Biochemist: The target is the DUF3786 domain-containing protein from Lactonifactor longoviformis.

Target sequence: MKNKRIPCGDPTLSADRAFCEMLKHAQESLVSRSPEDIAGKAGVEYVKETSSFRVKSLSQMIDIELPGFEIRQKLNHWHHLLVLHYLNLADGMPVSPEWISFGELKDGLIRGTKFDHTVNEQLGSFFGALSQEKAEDICRLLGAEIAESRADLCAIFPLLPRYPIMLNLWFGDEEFPASARLLVQKNADHYLTVEDAVTAGEFIISLCKEAKLQ

Starting minibinder: MSEEEEEEEEERRRRLERLLSELLQIYRRLYHIARYSDSPEAREELEEALEALSELISRVGEEKRR

The predicted pose of the binder on its target:
Amino acid sequence: MKNKRIPCGDPTLSADRAFCEMLKHAQESLVSRSPEDIAGKAGVEYVKETSSFRVKSLSQMIDIELPGFEIRQKLNHWHHLLVLHYLNLADGMPVSPEWISFGELKDGLIRGTKFDHTVNEQLGSFFGALSQEKAEDICRLLGAEIAESRADLCAIFPLLPRYPIMLNLWFGDEEFPASARLLVQKNADHYLTVEDAVTAGEFIISLCKEAKLQ
Amino acid sequence: MSEEEEEEEEERRRRLERLLSELLQIYRRLYHIARYSDSPEAREELEEALEALSELISRVGEEKRR
């Protein structure tokens, strides 16, 4: 069976060429699977009438069309890849109520721990320069729910239906710097690899910074 | 096409698929390192390496699909 080349940006640009191959690779892994099996395991709706999936991600509803697993909406490159990888890896494991750091992820001791440090540096300084009201506004703009916590601010980002990401923020004071943590659920490795988890965290960081620039 | 030729073609494609997967993983790791580099010179060197790797990735993908 021959499939058309999937549109993926300008192939004369280096980043677009690598991204195009990543998308094709992910799509090729999905085309052999039952749409109903994918939907059940990922916790997304498959609409038979349109042969498409509906995937809630942050403040968006993403439509993914068969047979090529194409997304016609404009998405950030990494967001696009995360959606496809999520559909690929999802195995239906129930969402865990336990939150863990990226360093605690399966296979995440080195890579995840480095990312935990990056989060504190990037989001601690970013949010520490903001009022709590502005910080909450940014989080809600991105689709997060504010939750009760011992942290000064706790926001839960619905990145993917079975992949929430929690932000805990402490604003600090004149003596102590602000700090931040991103957390995933204990069974998160059933839905994204460590590599994709880090990519998801980086994507959230970038969205927070973009939202401030409005 | 004989059964023997079909088996050789499928094995070639699986080998290229594995190579592509590994190259994409390396690309993503270097991309991440470049994103968080504090040195403009290091970032420039990494971006040049990423460009070369992207070209290799593209060629391997096309060869796999021939």

Structural biologist: The structures are predictions, and every change in binding is computed from those modelled interfaces rather than measured.

Biochemist: The first step mutates the binder with E17L and E51I. How does it compare with the start?

Structural biologist: It ranks worse, so the start remains the baseline. On the binder's first helix, L17 still lies against target H25 but cannot make the glutamate's hydrogen bond. On the second, I51 rests against target S14, as E51 does. Losing that bond may outweigh removing a negative charge near target E28, though either mutation could be responsible.

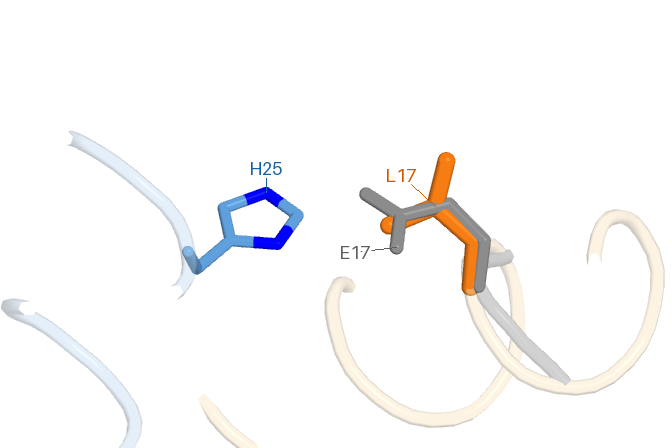
Binder mutation E17L beside target H25, with the old side chain gray, the new one orange and target residues blue. The close-ups each come from a single predicted structure, whose polar contacts are dashed; some don't hold up in repeat predictions, and the text doesn't count them.

Biochemist: What about R29A with A34Y, both on the first helix?

Structural biologist: The pair ranks better and becomes the baseline. Binder R29 forms a salt bridge with target E195 but also sits near the positive target R111. Alanine gives up both the attraction and the repulsion, while Y34 finds no lasting contact. Binder R35 and Y36 gain a salt bridge and a hydrogen bond, respectively, to target E202. Charge relief and this rearrangement could both contribute.

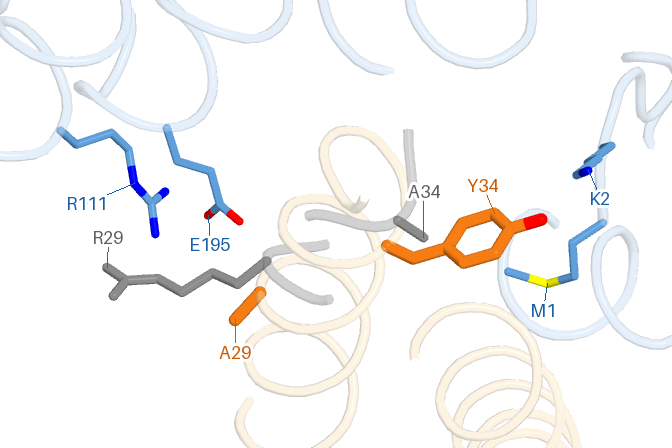
Binder mutations R29A and A34Y, with target R111 and E195.

Biochemist: How do R28H and L50I fare?

Structural biologist: They are expected to hurt badly, and neither is kept. Binder R28 lies against target M22, hydrogen-bonds to T199 and forms salt bridges with E195 and D196. Histidine keeps the first two interactions, but it is shorter and mostly uncharged, and the bridges disappear. That is the likeliest cost, although I50 changes too, newly touching target P7.

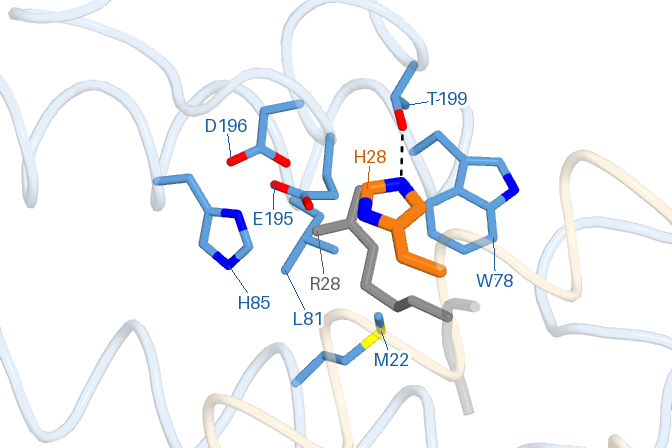
Binder mutation R28H, with target M22, E195, D196 and T199.

Biochemist: Next come L20I, Y34H, Y36F and S54R.

Structural biologist: This variant ranks far worse and is dropped. It cannot be placed reliably on the target, so its contacts are unknown. In the baseline, binder Y36 hydrogen-bonds to target E202, which phenylalanine cannot do, and the small S54 bonds to the target backbone at S14 and A18. Arginine might crowd that spot, but the four effects cannot be separated.

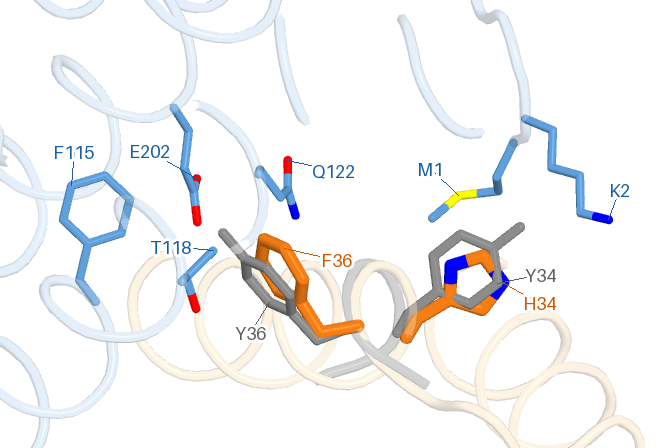
Binder mutations Y36F and Y34H laid onto the earlier design's pose, with target T118, Q122 and E202.

Biochemist: And E51D with I57T, on the second helix?

Structural biologist: The baseline stays, because these rank much worse. Binder D51 trades contact with target S14 for a salt bridge to R5. Meanwhile, I57 sits against target A18 and E21, which the smaller, polar threonine only grazes, and binder L24 loses touch with target H25. I suspect the new bridge cannot make up for looser packing.

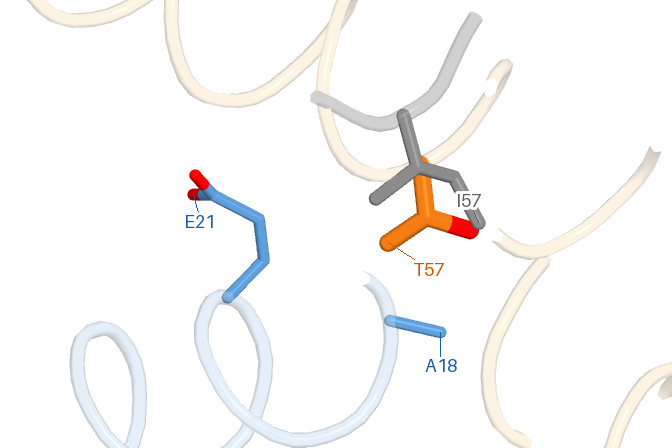
Binder mutation I57T, with target A18 and E21.

Biochemist: What happens with S21D, Y27F, A29F and E47P?

Structural biologist: Together they are expected to hurt a great deal, so they are discarded. Binder D21 gains a hydrogen bond to target H25, and F27 adds target A15 to the tyrosine's contacts with A18 and M22. Neither F29 nor P47 engages the target, and binder R35 lets go of target E202. Proline lacks the backbone NH that a helix uses, so P47 may destabilize the second helix.

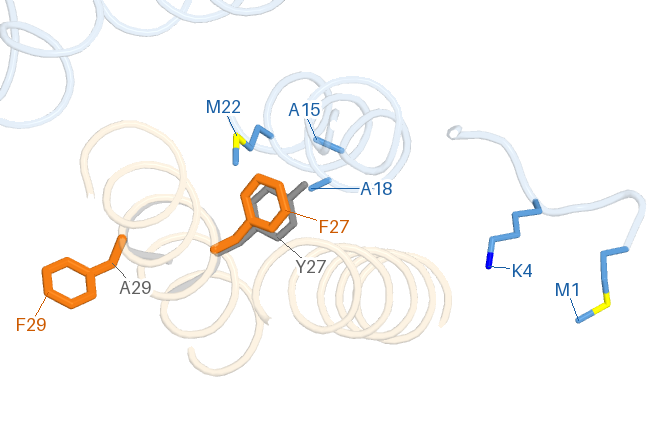
Binder mutations Y27F and A29F, with target A15, A18 and M22.

Biochemist: Suppose we take S21Q, Y31L, H32R and R65V.

Structural biologist: That ranks worse, and the baseline holds. Binder Q21 hydrogen-bonds to target H25, and L31 keeps the tyrosine's contact with target W78. R32 forms salt bridges with target E195 and E202 but brings positive charge near R111, while V65 gives up the bridge to target E21. The binder also shifts, so the new bonds may come at the expense of overall fit.

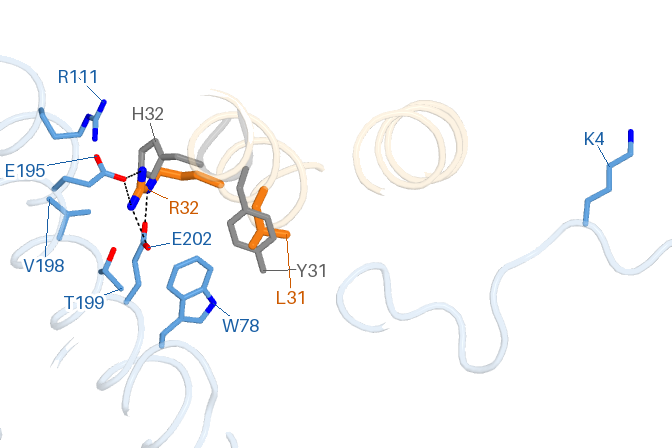
Binder mutations H32R and Y31L, with target W78, R111, E195 and E202.

Biochemist: Where do L24W and R65L land?

Structural biologist: They rank far worse and are set aside, with no dependable binding arrangement predicted. In the baseline, binder L24 nestles among target E21, M22 and H25, where tryptophan may be too bulky. Leucine at binder position 65 also cannot keep the salt bridge to target E21, so the blame may be shared.

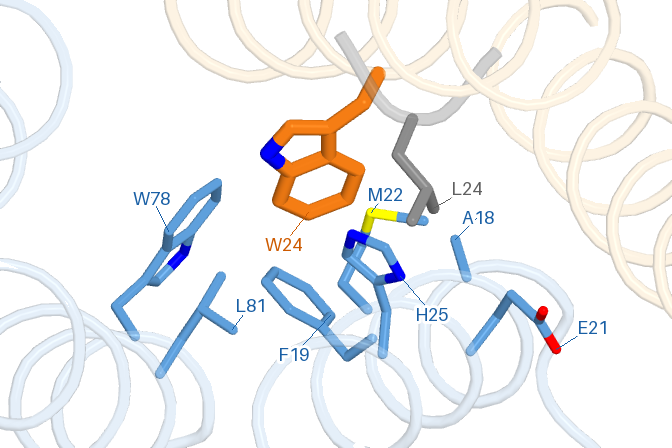
Binder mutation L24W, with target E21, M22 and H25.

Biochemist: What do E47V and L50T do?

Structural biologist: They are expected to hurt severely and are not carried forward. Neither position holds a contact with the target before or after, so direct interactions don't explain it. Both new side chains branch near the backbone, which helices tend to disfavor. A disturbed second helix would fit with binder S54 losing its hold on target S14.

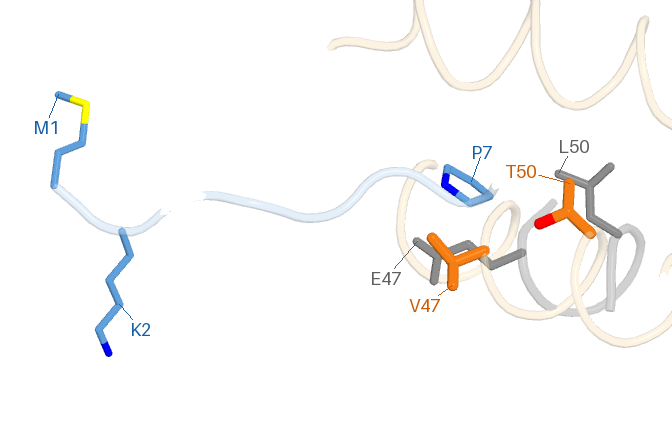
Binder mutations E47V and L50T, with target M1, K2 and P7.

Biochemist: Now Q25R, Y27W, S54V and E55D, spread over both helices.

Structural biologist: This set ranks better, and all four enter the baseline. Binder W27 keeps the tyrosine's contacts with target A18 and M22, extends to A15 and hydrogen-bonds to S14. V54 replaces the serine's backbone hydrogen bonds with packing against target S14, R17 and A18. D55 forms a salt bridge with target R17, while R25 only brushes target E195. Fuller coverage of the target helix around A18 is a plausible reason, though no mutation is tested alone.

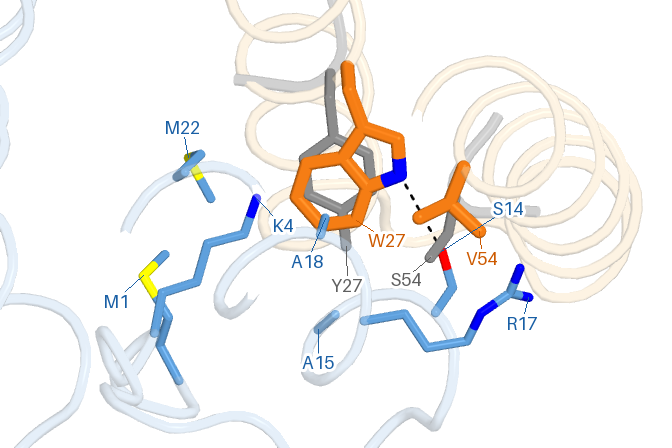
Binder mutations Y27W and S54V, with target S14, A15, R17, A18 and M22.

Biochemist: How about E17S and S58E?

Structural biologist: They are expected to help, and both join the baseline. Binder S58 hardly reaches target R17, whereas the longer, negative glutamate lies along it and forms a salt bridge. Binder S17 largely withdraws from target H25, but binder L20 now touches that histidine and S21 hydrogen-bonds to it. The gain could come from either site.

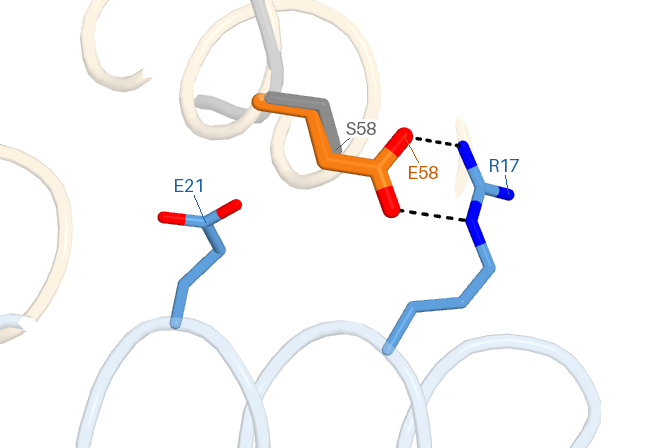
Binder mutation S58E, with target R17 and E21.

Biochemist: What is the prediction for L24Y and I57Y?

Structural biologist: They rank much worse, leaving the baseline unchanged. Binder Y24 gives up target E21 and H25, reaching instead to L81, H85 and D196, while Y57 adds target M22 to its contact with E21. The binder shifts, with W27 losing target A15 and R28 losing target M22. As with L24W, a large ring at position 24 may disrupt the fit, although both steps include another mutation.

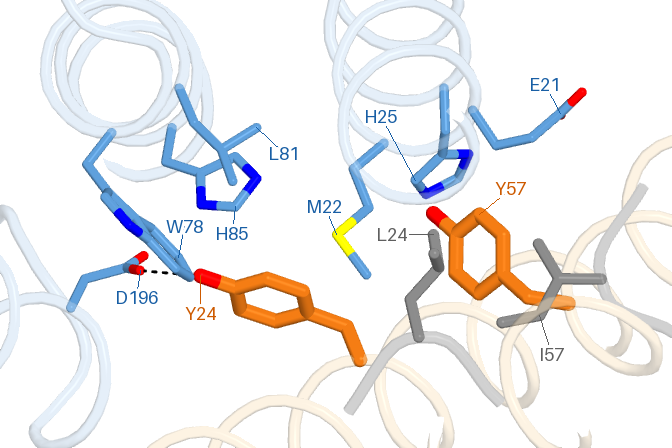
Binder mutations L24Y and I57Y, with target E21, M22, H25, L81, H85 and D196.

Biochemist: And S21D paired with H32Q?

Structural biologist: The ranking is essentially unchanged, so we keep the baseline. Binder Q32 makes a hydrogen bond to target E202, which the histidine only skims. However, D21 loses the serine's bond to target H25, and binder R28 loses its bridge to target E195. These gains and losses may roughly cancel.

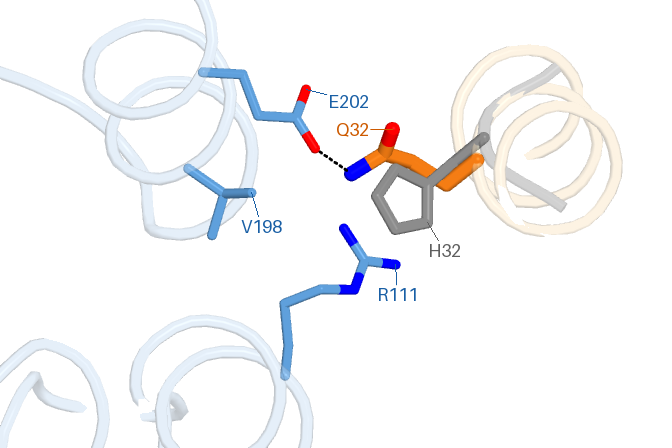
Binder mutation H32Q, with target R111, V198 and E202.

Biochemist: The next step combines Y34M, D38Q, E47D and L50P.

Structural biologist: It is expected to hurt heavily and is not adopted. Binder Y34 and L50 give up only faint contacts with target T12 and S14, while position 47 and loop position 38 stay clear of the target. Binder Y31 loses target A15, but such changes explain little. Proline at 50 may distort the second helix. Isoleucine and threonine there also accompany large drops, hinting that leucine supports the binder's fold.

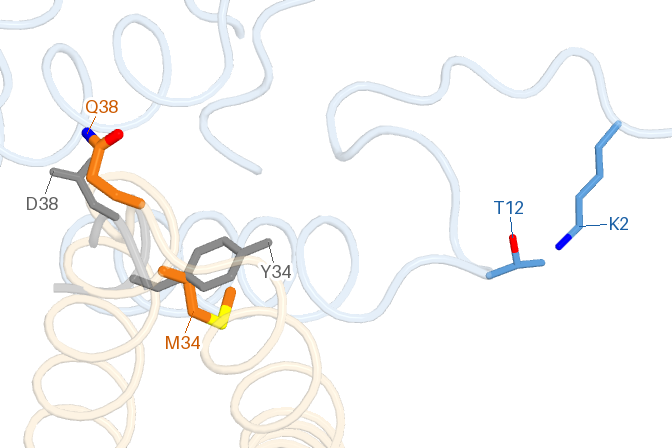
Binder mutations Y34M and D38Q, with target K2 and T12.

Biochemist: What comes of R28N, Y36W, E51D and V54H?

Structural biologist: They rank far worse, with no trustworthy placement on the target, and the baseline stands. Asparagine lacks the reach and charge that binder R28 uses to bridge target E195 and D196, echoing R28H. Histidine may also crowd the spot V54 fills beside target A18. The baseline's links from Y36 to target E202 and from E51 to target R17 are at stake too, so the cause remains uncertain.

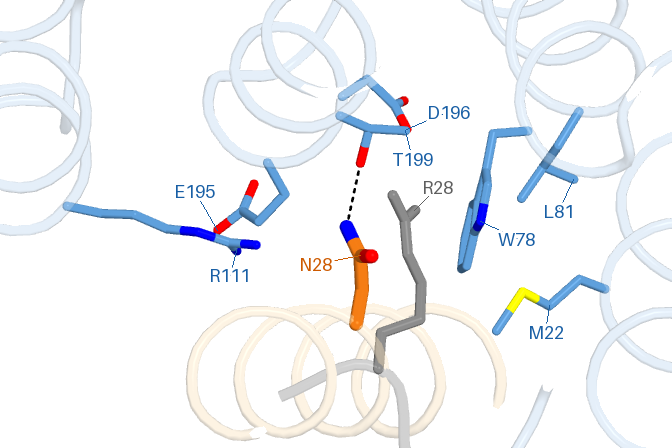
Binder mutation R28N, with target M22, E195, D196 and T199.

Biochemist: How do Y36K and D38W compare?

Structural biologist: They rank about level with the baseline, which stays. Binder K36 loses the tyrosine's hydrogen bond to target E202 and forms no salt bridge in its place. In the loop, W38 engages the target no more than the aspartate does. That hydrogen bond therefore looks dispensable in this design.

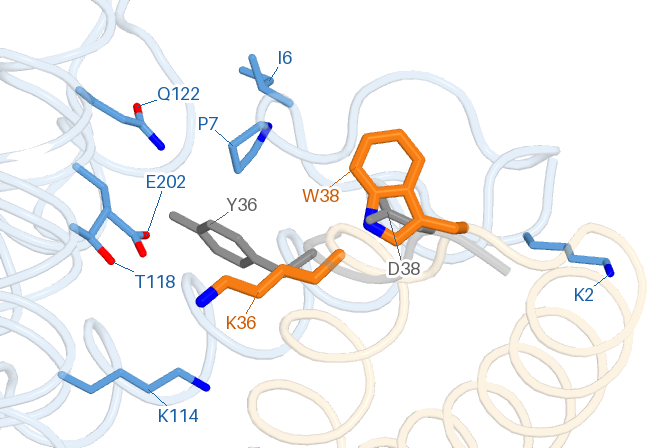
Binder mutations Y36K and D38W, with target T118, Q122 and E202.

Biochemist: What about R25Q, Y34L, D55S and E58D?

Structural biologist: These are expected to hurt, so they are left out. Binder S55 offers target R17 a hydrogen bond in place of a salt bridge, and the shorter D58 keeps its bridge but no longer lies along that arginine. Q25 and L34 lose marginal contacts, and binder S21 loses its bond to target H25. A looser grip on target R17 is a reasonable explanation.

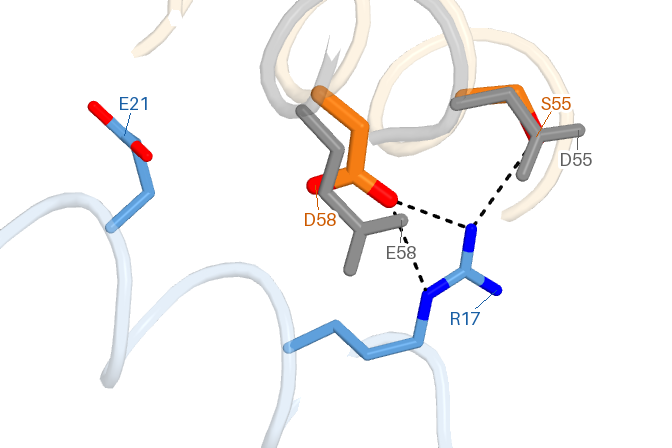
Binder mutations E58D and D55S, with target R17 and E21.

Biochemist: Which design comes out best overall?

Structural biologist: The one carrying E17S, Q25R, Y27W, R29A, A34Y, S54V, E55D and S58E. It ranks far better than the start, and its interface is predicted with confidence.

Final sequence: MSEEEEEEEEERRRRLSRLLSELLRIWRALYHIYRYSDSPEAREELEEALEALVDLIERVGEEKRR

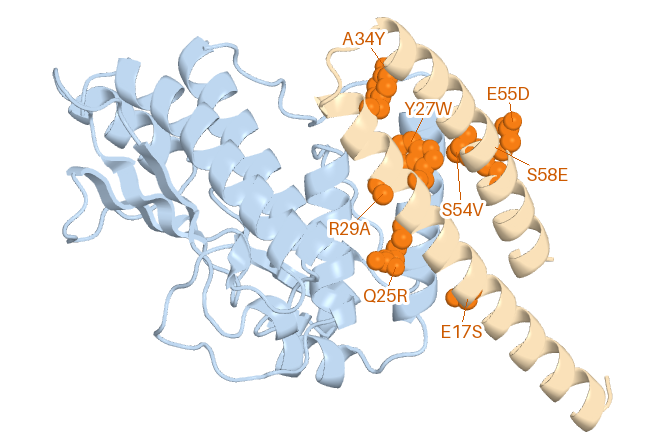
The whole final complex, with the target pale blue, the binder pale orange and side chains that differ from the start as orange spheres.

Biochemist: So what does this target want from a binder?

Structural biologist: The predictions favor close nonpolar packing along the target helix from S14 to H25. Binder W27 spreads a broad ring over target A15, A18 and M22, with Y31 alongside touching target W78. Medium-sized aliphatic side chains suit binder positions 24, 54 and 57.

Around that core, they favor matched charges: binder R28 reaching target E195 and D196, acidic residues at 51, 55 and 58 around target R17, and binder K64 and R65 facing target E21 and E28. Binder L20 and S21 cover target H25, while positions 32, 36 and 38 seem more forgiving.

The predictions argue against replacing binder R28, putting bulky side chains at 24 or 54, and placing positive charge near target R111. They also disfavor proline or side chains branched near the backbone at 47 and 50. Since mutations always come in groups here, each single-position preference remains an inference.